Substitutions in a minibinder against a bacterial nucleotidyltransferase

The target is a bacterial nucleotidyltransferase.

Target sequence: MDIAVNLVQAYLRVNGYLTITEFEVQRRRSDGTYETATDVDIIALRLPGQVYQGDPHEDPDCQMLLIRDEELRLGPDVIDVILGEVKEGQAEFNPGLKRHEVLHSVLRRLDWLYASPLDEVVDAVHRHGLSENPARGSGIVRTRLVAFGRSPKTDLHTISLTHVVETMLDYLYQFEDILRPATYKNPAPALLNLLVKTGFVIRKRD

Starting binder sequence: SYSDLYRNAKTAADYIALLEKSKAELEKIAAANPGDKKIDFVLSQVKFELAELKANPKDIQKPALHFLGEQVAKVVKANQ

Predicted complex (target, then binder):
């Protein structure tokens, strides 16, 4: 169990993503047996629509307490697909995640999102780390590799773990009163919330 | 090719110039091919990225721009 992956999962979830972590990509060998080709640290999907952050004290119909982090560059009509790699050091990708057959194996499970042929999506993500395609209904599907780490390394999209921690703490502090009865199965937000609830002020040092 | 130009660009000013050149060329191609959904989609994405980069020139989204450069290159090649 990787605490950095758990932290990134929590961050994506408060931003409205559905998430799967540590996804094993299997490949069939020539002898007919199956082996794990690679693991994908995070697969995340965010659908547009009325996923709304509101003030529950002023809006009794506020059903979901979500935020909208600018680092994710979320748009009103964008379905966002993230294939994420999490490192505690430099934000970069294992070469296995960039391989065409791995990307194809993961993205074929999401083929129903795209109005474009799946091979076009896979090819673009393989070459550029990003594809933007018409969605099957309306709007755009953005499919992207995102590296999470302490410092940037790649030209692909990166989000720092410092930013992830700051965002999670801001969320927990801002809504402390209404999150007081909340419980978390994920150990990362569970620990952060416990520290907040017991009166700790956590700040990034300079 | 446009793909190479976008891949090798470095500054916001370079990308803005490429996006404006792409927009002008794609507008001609779209006028010659009315109703082509692929051309219209690529042109709309060029316009979007141009507006975003002009508004926030310090925030260069290279993966999106490199993807777009390849899409522009494909449309231009198909209409030579």
């Amino acid at each position: 169990m990787d605490i950095a992956v758990n932290l990134v999962q929590a961050y994506l979830r408060v931003n409205g993503y559905l998430t799967i972590t540590e996804f094993e990509v299997q490949r069939r060998r020539s002898d007919g047996t199956y082996e794990t080709a690679t693991d994908v640290d995070i697969i995340a999907l965010r659908l547009p629509g009325q996923v709304y952050q509101g003030d529950p004290h002023e809006d009794p119909d506020c059903q979901m307490l979500l935020i909208r982090d600018e680092e994710l560059r979320l748009g009103p009509d964008v379905i966002d697909v993230i294939l994420g790699e999490v490192k505690e050091g430099q934000a970069e990708f294992n070469p296995g995640l960039k391989r065409h057959e791995v990307l194809h194996s993961v993205l074929r499970r999401l083929d129903w999102l795209y109005a474009s042929p799946l091979d076009e999506v896979v090819d673009a993500v393989h070459r550029h780390g990003l594809s933007e395609n018409p969605a099957r209904g309306s709007g755009i599907v953005r499919t992207r590799l995102v590296a999470f780490g302490r410092s940037p390394k790649t030209d692909l999209h990166t989000i720092s773990l410092t930013h992830v921690v700051e965002t999670m703490l801001d969320y927990l502090y801002q809504f402390e009163d209404i999150l007081r009865p909340a419980t978390y199965k994920n150990p990362a937000p569970a620990l952060l919330n416990l520290l907040v609830k017991t009166g700790f002020v956590i700040r990034k040092r300079d | 090719s446009y793909s190479d130009l976008y891949r090798n660009a470095k500054t916001a000013a370079d990308y803005i110039a490429l996006l404006e050149k792409s927009k002008a060329e794609l507008e001609k191609i779209a006028a010659a091919n009315p109703g082509d959904k692929k051309i219209d989609f690529v042109l709309s994405q060029v316009k979007f990225e141009l507006a975003e980069l002009k508004a926030n020139p310090k925030d260069i989204q290279k993966p999106a721009l490199h993807f777009l450069g390849e899409q522009v290159a494909k449309v231009v090649k198909a209409n030579q």

All structures and outcomes described here are computed predictions, and none has been measured in an experiment.

1. The first mutant carries Glu52Lys, in the binder's third helix, where the glutamate only grazes target Arg73. Predicted binding is reduced, and the starting design remains the parent sequence. The mutant cannot be placed reliably on the target, but repulsion between lysine and the nearby arginine is a plausible cause.

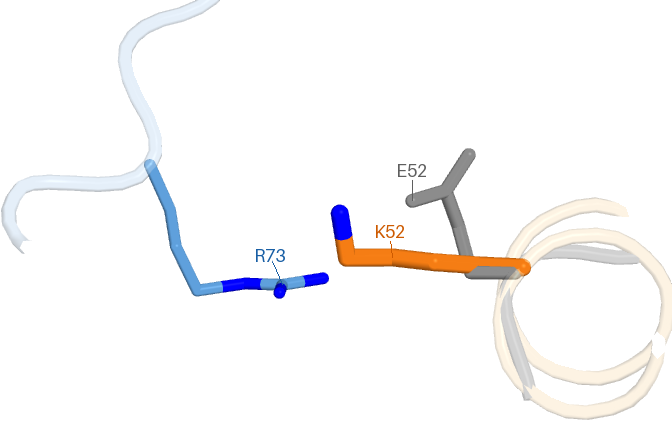
Glu52Lys near target Arg73, overlaid on the parent's pose, with the old side chain gray, the new one orange and target residues blue. Dashes in these pictures mark polar contacts in a single prediction; the text counts only contacts that most of the models share.

2. Pro63Lys replaces a proline in the binder's fourth helix that rests against target Leu156. Predicted affinity decreases, so the proline stays. No dependable binding mode emerges; a long, charged side chain may be a poor partner for the nonpolar leucine.

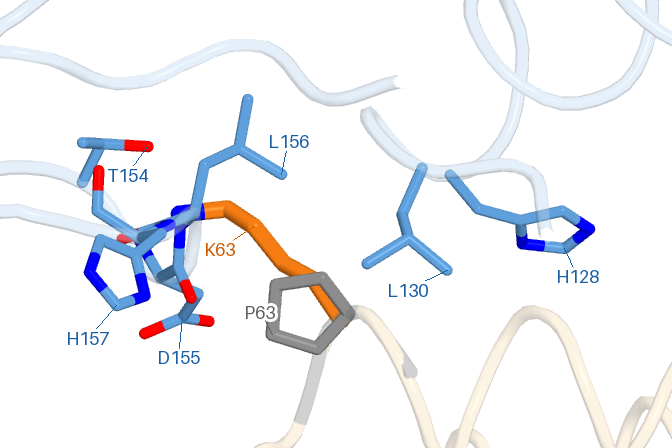
Pro63Lys overlaid on the parent's pose, near target His128, Leu130, Asp155 and Leu156.

3. Phe41Ile alters a third-helix residue whose ring lies across target Glu132, Asn133, Pro134 and Ile140. The mutant has lower predicted affinity and is set aside. Its contacts are uncertain, but a shorter, branched side chain probably cannot cover the surface that the flat ring does.

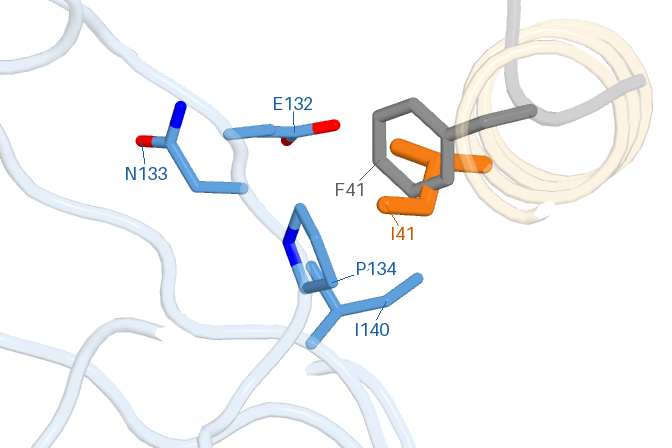
Phe41Ile beside target Glu132, Asn133, Pro134 and Ile140.

4. Glu49His and Phe67Gln come together. Binder Glu49, in the third helix, sits near the similarly charged target Glu132, while Phe67, in the fourth, contacts target Ala124, His128, Leu130, Ser131 and Glu132. Predicted binding is greatly improved, and this mutant becomes the parent sequence. His49 hydrogen-bonds to target Glu132. Gln67 still touches target His128 and Ser131, and both it and binder Gln71 now hydrogen-bond to the Glu132 backbone. Relief of repulsion and new bonds to a target strand could both contribute, though this mutant cannot separate them.

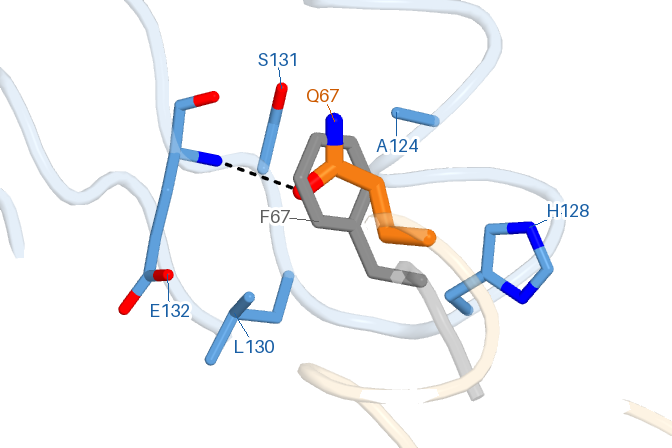
Phe67Gln with target Ala124, His128, Leu130, Ser131 and Glu132.

5. Phe41Tyr is paired with Pro63Ala. In the parent sequence, the phenylalanine meets target Glu132, Asn133 and Pro134, and the proline meets target Leu156. Predicted affinity decreases sharply, and neither substitution is kept. With no trustworthy model of the complex, the loss could arise at either site.

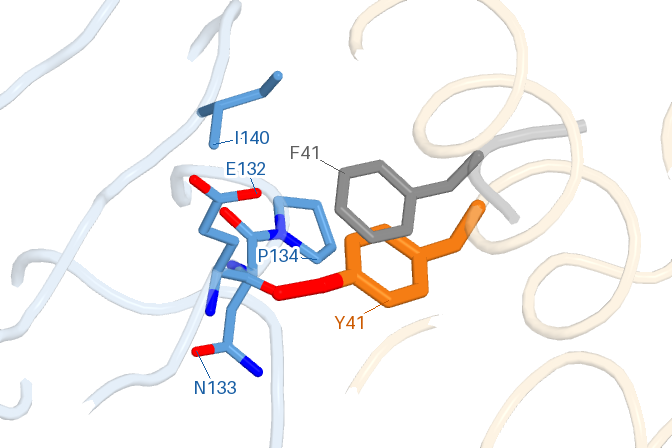
The Phe41Tyr site of the double mutant, with target Glu132, Asn133, Pro134 and Ile140.

6. Phe41Tyr now appears alone, adding a hydroxyl to the ring that covers target Glu132, Asn133 and Pro134. Predicted binding is greatly reduced, and the parent sequence stands. Tyrosine is thus enough to account for the previous loss, leaving the effect of Pro63Ala unknown. The mutant's placement is uncertain, but the hydroxyl may lack room or a hydrogen-bond partner.

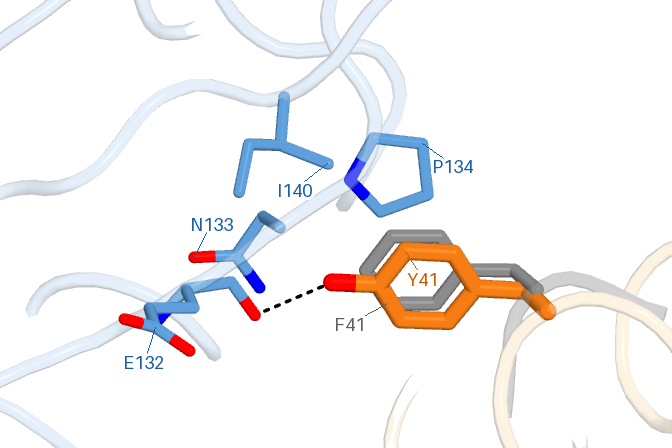
Phe41Tyr alone, beside target Glu132, Asn133, Pro134 and Ile140.

7. This mutant combines Gln61Asp and Glu70Asp. Binder Gln61, in a loop, lies against target Arg73 and hydrogen-bonds to it. Binder Glu70, in the fourth helix, forms a salt bridge with target Arg127 and both touches and hydrogen-bonds to target His128. A large decrease in predicted affinity follows, and the pair is dropped. New contacts cannot be assigned; both side chains are shorter, so either might fail to reach its partner.

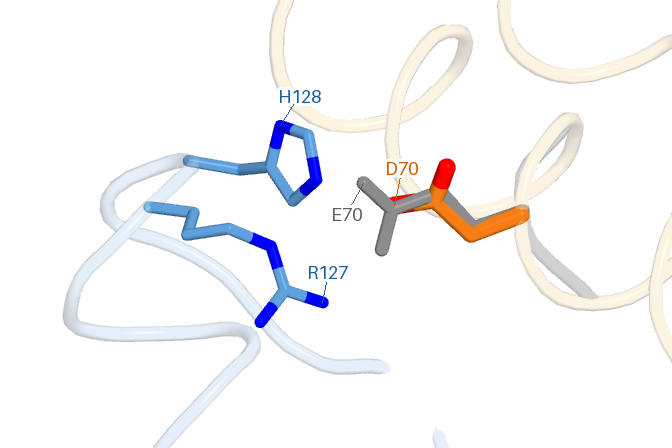
Glu70Asp overlaid on the parent's pose, with target Arg127 and His128.

8. Gln61Lys and Pro63Ser change the binder residues that meet target Arg73 and Leu156, respectively. Predicted binding is much reduced, so neither is carried forward. The model offers no reliable arrangement. Lysine may repel the arginine, and serine may give the leucine too little nonpolar surface, but their shares are unknown.

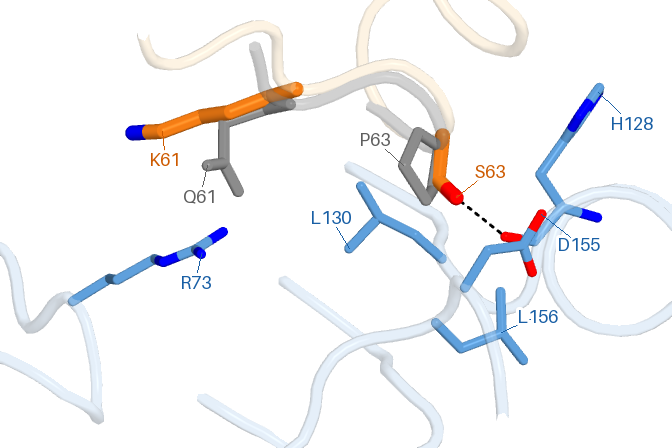
Gln61Lys and Pro63Ser with target Arg73, His128, Leu130, Asp155 and Leu156.

9. Pro63His and His66Phe both fall in the fourth helix, where the proline contacts target Leu156 and the histidine just brushes target His128. Predicted binding is essentially unchanged, and the parent sequence is retained. His63 lies against target Asp155 and Leu156 and hydrogen-bonds to the backbones of target His128 and Asp155. Phe66 leans on that same His128, and binder Lys62 gains a salt bridge to target Asp155. These added contacts do not explain the flat result.

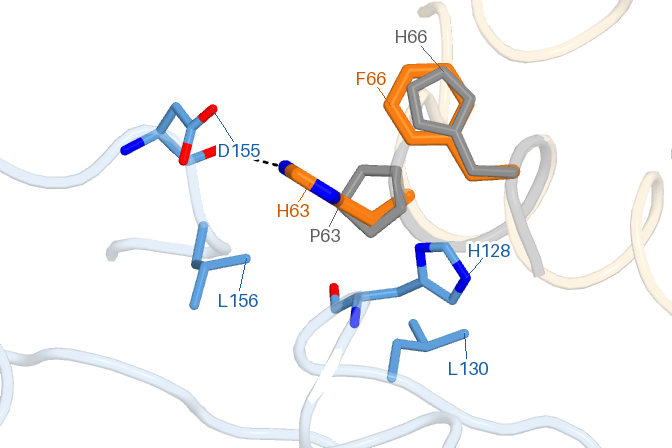
Pro63His and His66Phe with target His128, Leu130, Asp155 and Leu156.

10. Glu70Arg reverses the charge of the binder residue that pairs with target Arg127 and hydrogen-bonds to target His128. Predicted affinity decreases steeply, and the substitution is rejected. Although the complex is not modelled with confidence, the likely cause is a salt bridge turned into repulsion between two arginines.

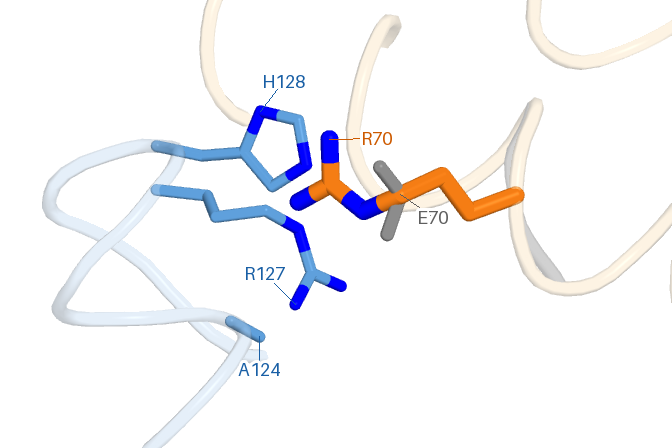
Glu70Arg overlaid on the parent's pose, near target Ala124, Arg127 and His128.

11. Glu70Asp, by itself, shortens the acidic side chain that meets target Arg127 and His128. Predicted affinity increases, making this the parent sequence. Asp70 keeps the salt bridge and hydrogen bond while giving up the packing against His128, and binder Gln67 gains contact with target Leu130. A less flexible acid may hold the same bonds at a lower entropic cost. The loss in mutant 7 therefore points to Gln61Asp, alone or in combination.

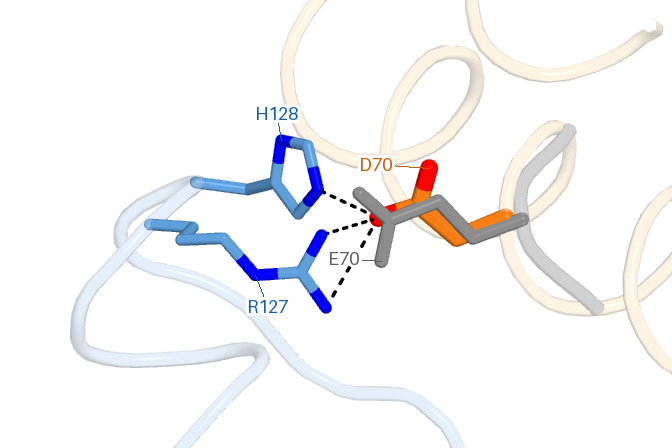
Glu70Asp beside target Arg127 and His128.

12. Asp59Glu accompanies Gln67Phe. Binder Asp59, in a loop, forms a salt bridge with target Arg73; Gln67 touches target His128, Leu130 and Ser131 and bonds to the backbone of target Glu132. Predicted binding is strongly reduced, and both are discarded. Glu59 preserves the salt bridge and Phe67 regains its original broad contact, but binder positions 67 and 71 both lose their backbone hydrogen bonds. That loss seems the likelier cause, although neither substitution is isolated.

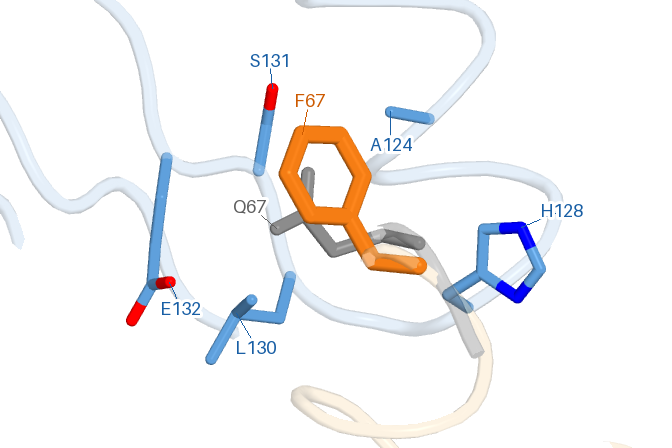
Gln67Phe with target Ala124, His128, Leu130, Ser131 and Glu132.

13. Lys38Glu and Phe41Gly lie in the third helix. The lysine has no consistent target partner, whereas the phenylalanine covers target Glu132, Asn133 and Pro134. The mutant shows far lower predicted affinity and is not kept. Its binding mode is unresolved. Glycine removes the ring and may loosen the helix, which fits the other losses at position 41, though Glu38 could also contribute.

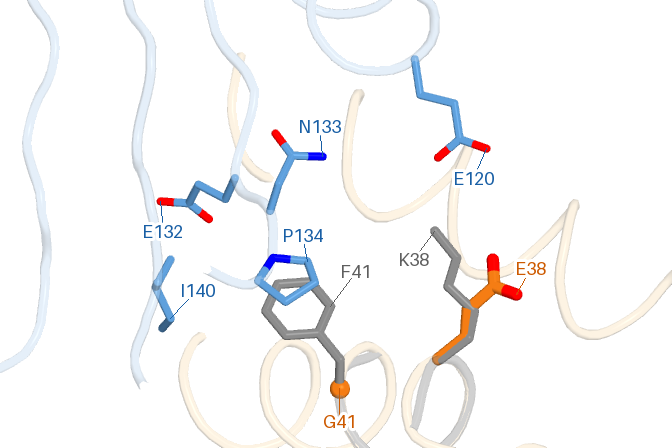
Lys38Glu and Phe41Gly overlaid on the parent's pose, with target Glu120, Glu132, Asn133, Pro134 and Ile140.

14. His49Arg replaces the binder histidine that hydrogen-bonds to target Glu132. Predicted binding is improved, and the arginine joins the parent sequence. It forms a salt bridge with Glu132, while binder Ala64 loses contact with target Leu130. A full positive charge probably complements the glutamate better than a mostly neutral histidine does.

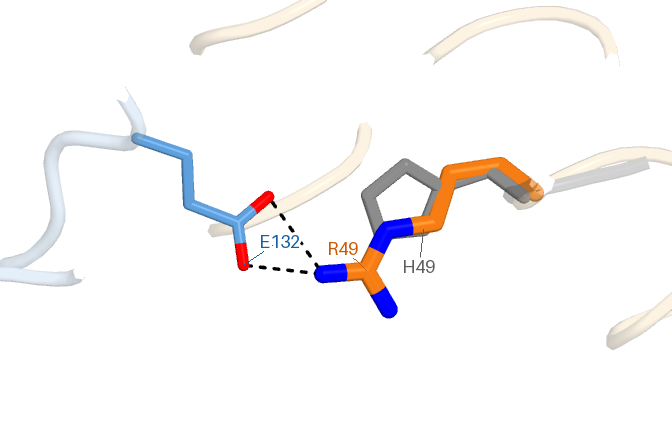
His49Arg beside target Glu132.

15. Gln61Glu is combined with Gln67Phe. Binder Gln61 rests on target Arg73, and Gln67 contacts target His128, Leu130, Ser131 and the Glu132 backbone. Predicted affinity decreases, leaving the parent sequence as it is. Glu61 gains a salt bridge to Arg73, Phe67 spreads over its former patch, and binder Phe41 and Ala64 reach target Ile140 and Leu130, respectively. However, both hydrogen bonds to the target's Glu132 backbone disappear, as does the contact of binder His66 with target His128. As in mutant 12, extra packing appears not to make up for those bonds.

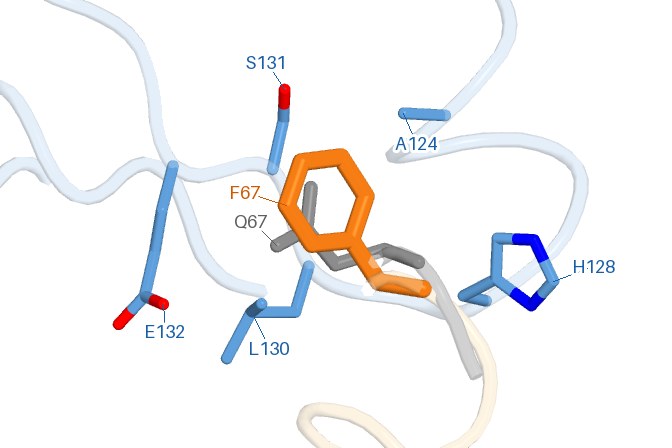
The Gln67Phe site amid target Ala124, His128, Leu130, Ser131 and Glu132.

16. Arg7Glu changes a first-helix residue with no lasting target contact, and Gln45Arg a third-helix residue that hydrogen-bonds to target Glu132. Predicted affinity increases, and both enter the parent sequence. Glu7 forms a salt bridge with target Arg127. Arg45 forms one with target Glu132 and touches target Ile140, which binder Phe41 now also reaches. Better charge matching at both sites is a reasonable explanation, but neither substitution can be credited separately.

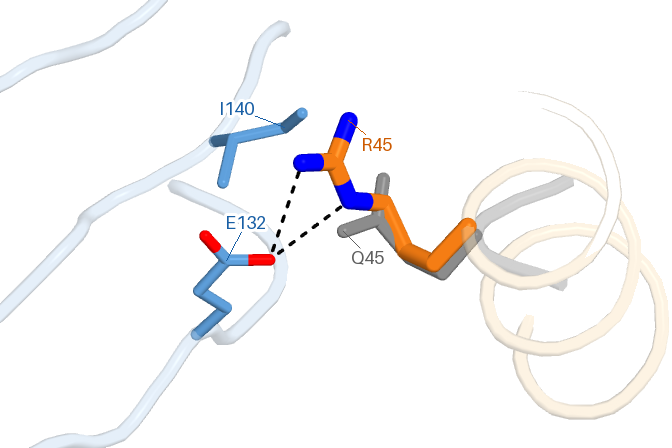
Gln45Arg with target Glu132 and Ile140.

17. Asp59Gln and Gln71Phe replace, respectively, the binder's salt-bridge partner for target Arg73 and a fourth-helix residue bonded to the backbone of target Glu132. Predicted binding is greatly reduced, and the pair is not adopted. Gln59 makes no persistent contact, Phe71 lies against target Glu120 without the backbone bond, and binder Gln67 loses touch with target Leu130. Either missing polar interaction could account for the decrease.

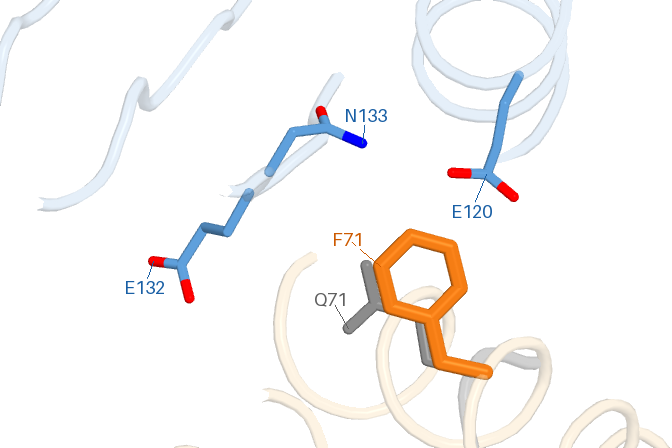
Gln71Phe near target Glu120, Glu132 and Asn133.

18. Phe41Ile is made in the current parent sequence, where the ring spans target Glu132, Asn133, Pro134 and Ile140. The result is a large decrease in predicted affinity, so phenylalanine stays. Ile41 reaches only target Pro134, supporting the inference that this patch needs the breadth of the ring.

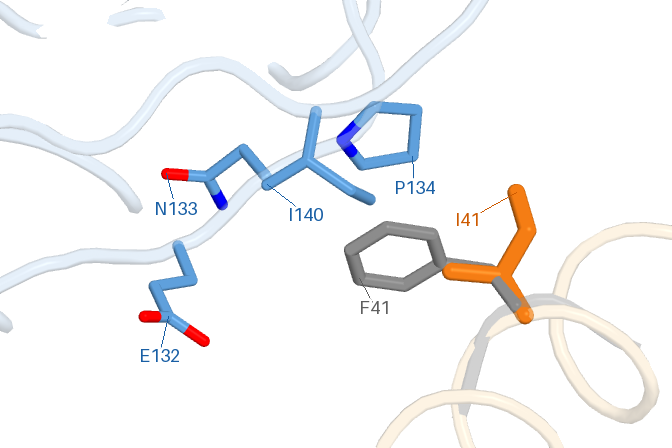
Phe41Ile with target Glu132, Asn133, Pro134 and Ile140.

The best design overall is mutant 16, with predicted binding greatly improved over the start and a confidently modelled interface. Relative to the starting sequence, it carries Arg7Glu, Gln45Arg, Glu49Arg, Phe67Gln and Glu70Asp.

Final binder sequence: SYSDLYENAKTAADYIALLEKSKAELEKIAAANPGDKKIDFVLSRVKFRLAELKANPKDIQKPALHQLGDQVAKVVKANQ

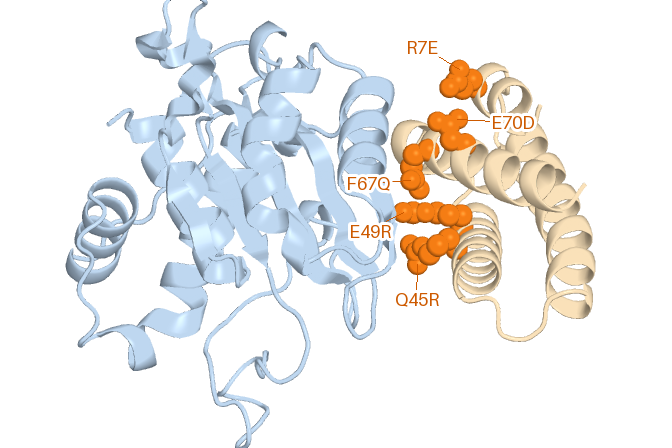
The whole final complex, with the target pale blue, the binder pale orange and side chains that differ from the start as orange spheres.

The predictions favor a binder whose third and fourth helices engage both the side chain and the backbone of target Glu132. Arginines at binder positions 45 and 49 pair with its charge, and glutamines at 67 and 71 hydrogen-bond to its backbone. Beside them, binder Phe41 covers the patch around target Pro134; isoleucine and tyrosine each reduce predicted binding there, as does the mutant containing glycine. The target's arginines are best met by acids: binder Asp70 and Glu7 for target Arg127, and binder Asp59 for target Arg73.

In supporting roles, binder Gln61, Pro63, His66 and Lys74 meet target Arg73, Leu156, His128 and Glu120, respectively. Position 63 tolerates histidine, at least alongside Phe66. The predictions argue against lysine at binder positions 52 or 63 and arginine at 70. On the evidence of paired substitutions, they also disfavor aspartate at 61 and trading either backbone-bonding glutamine for phenylalanine, even where the ring touches more of the target.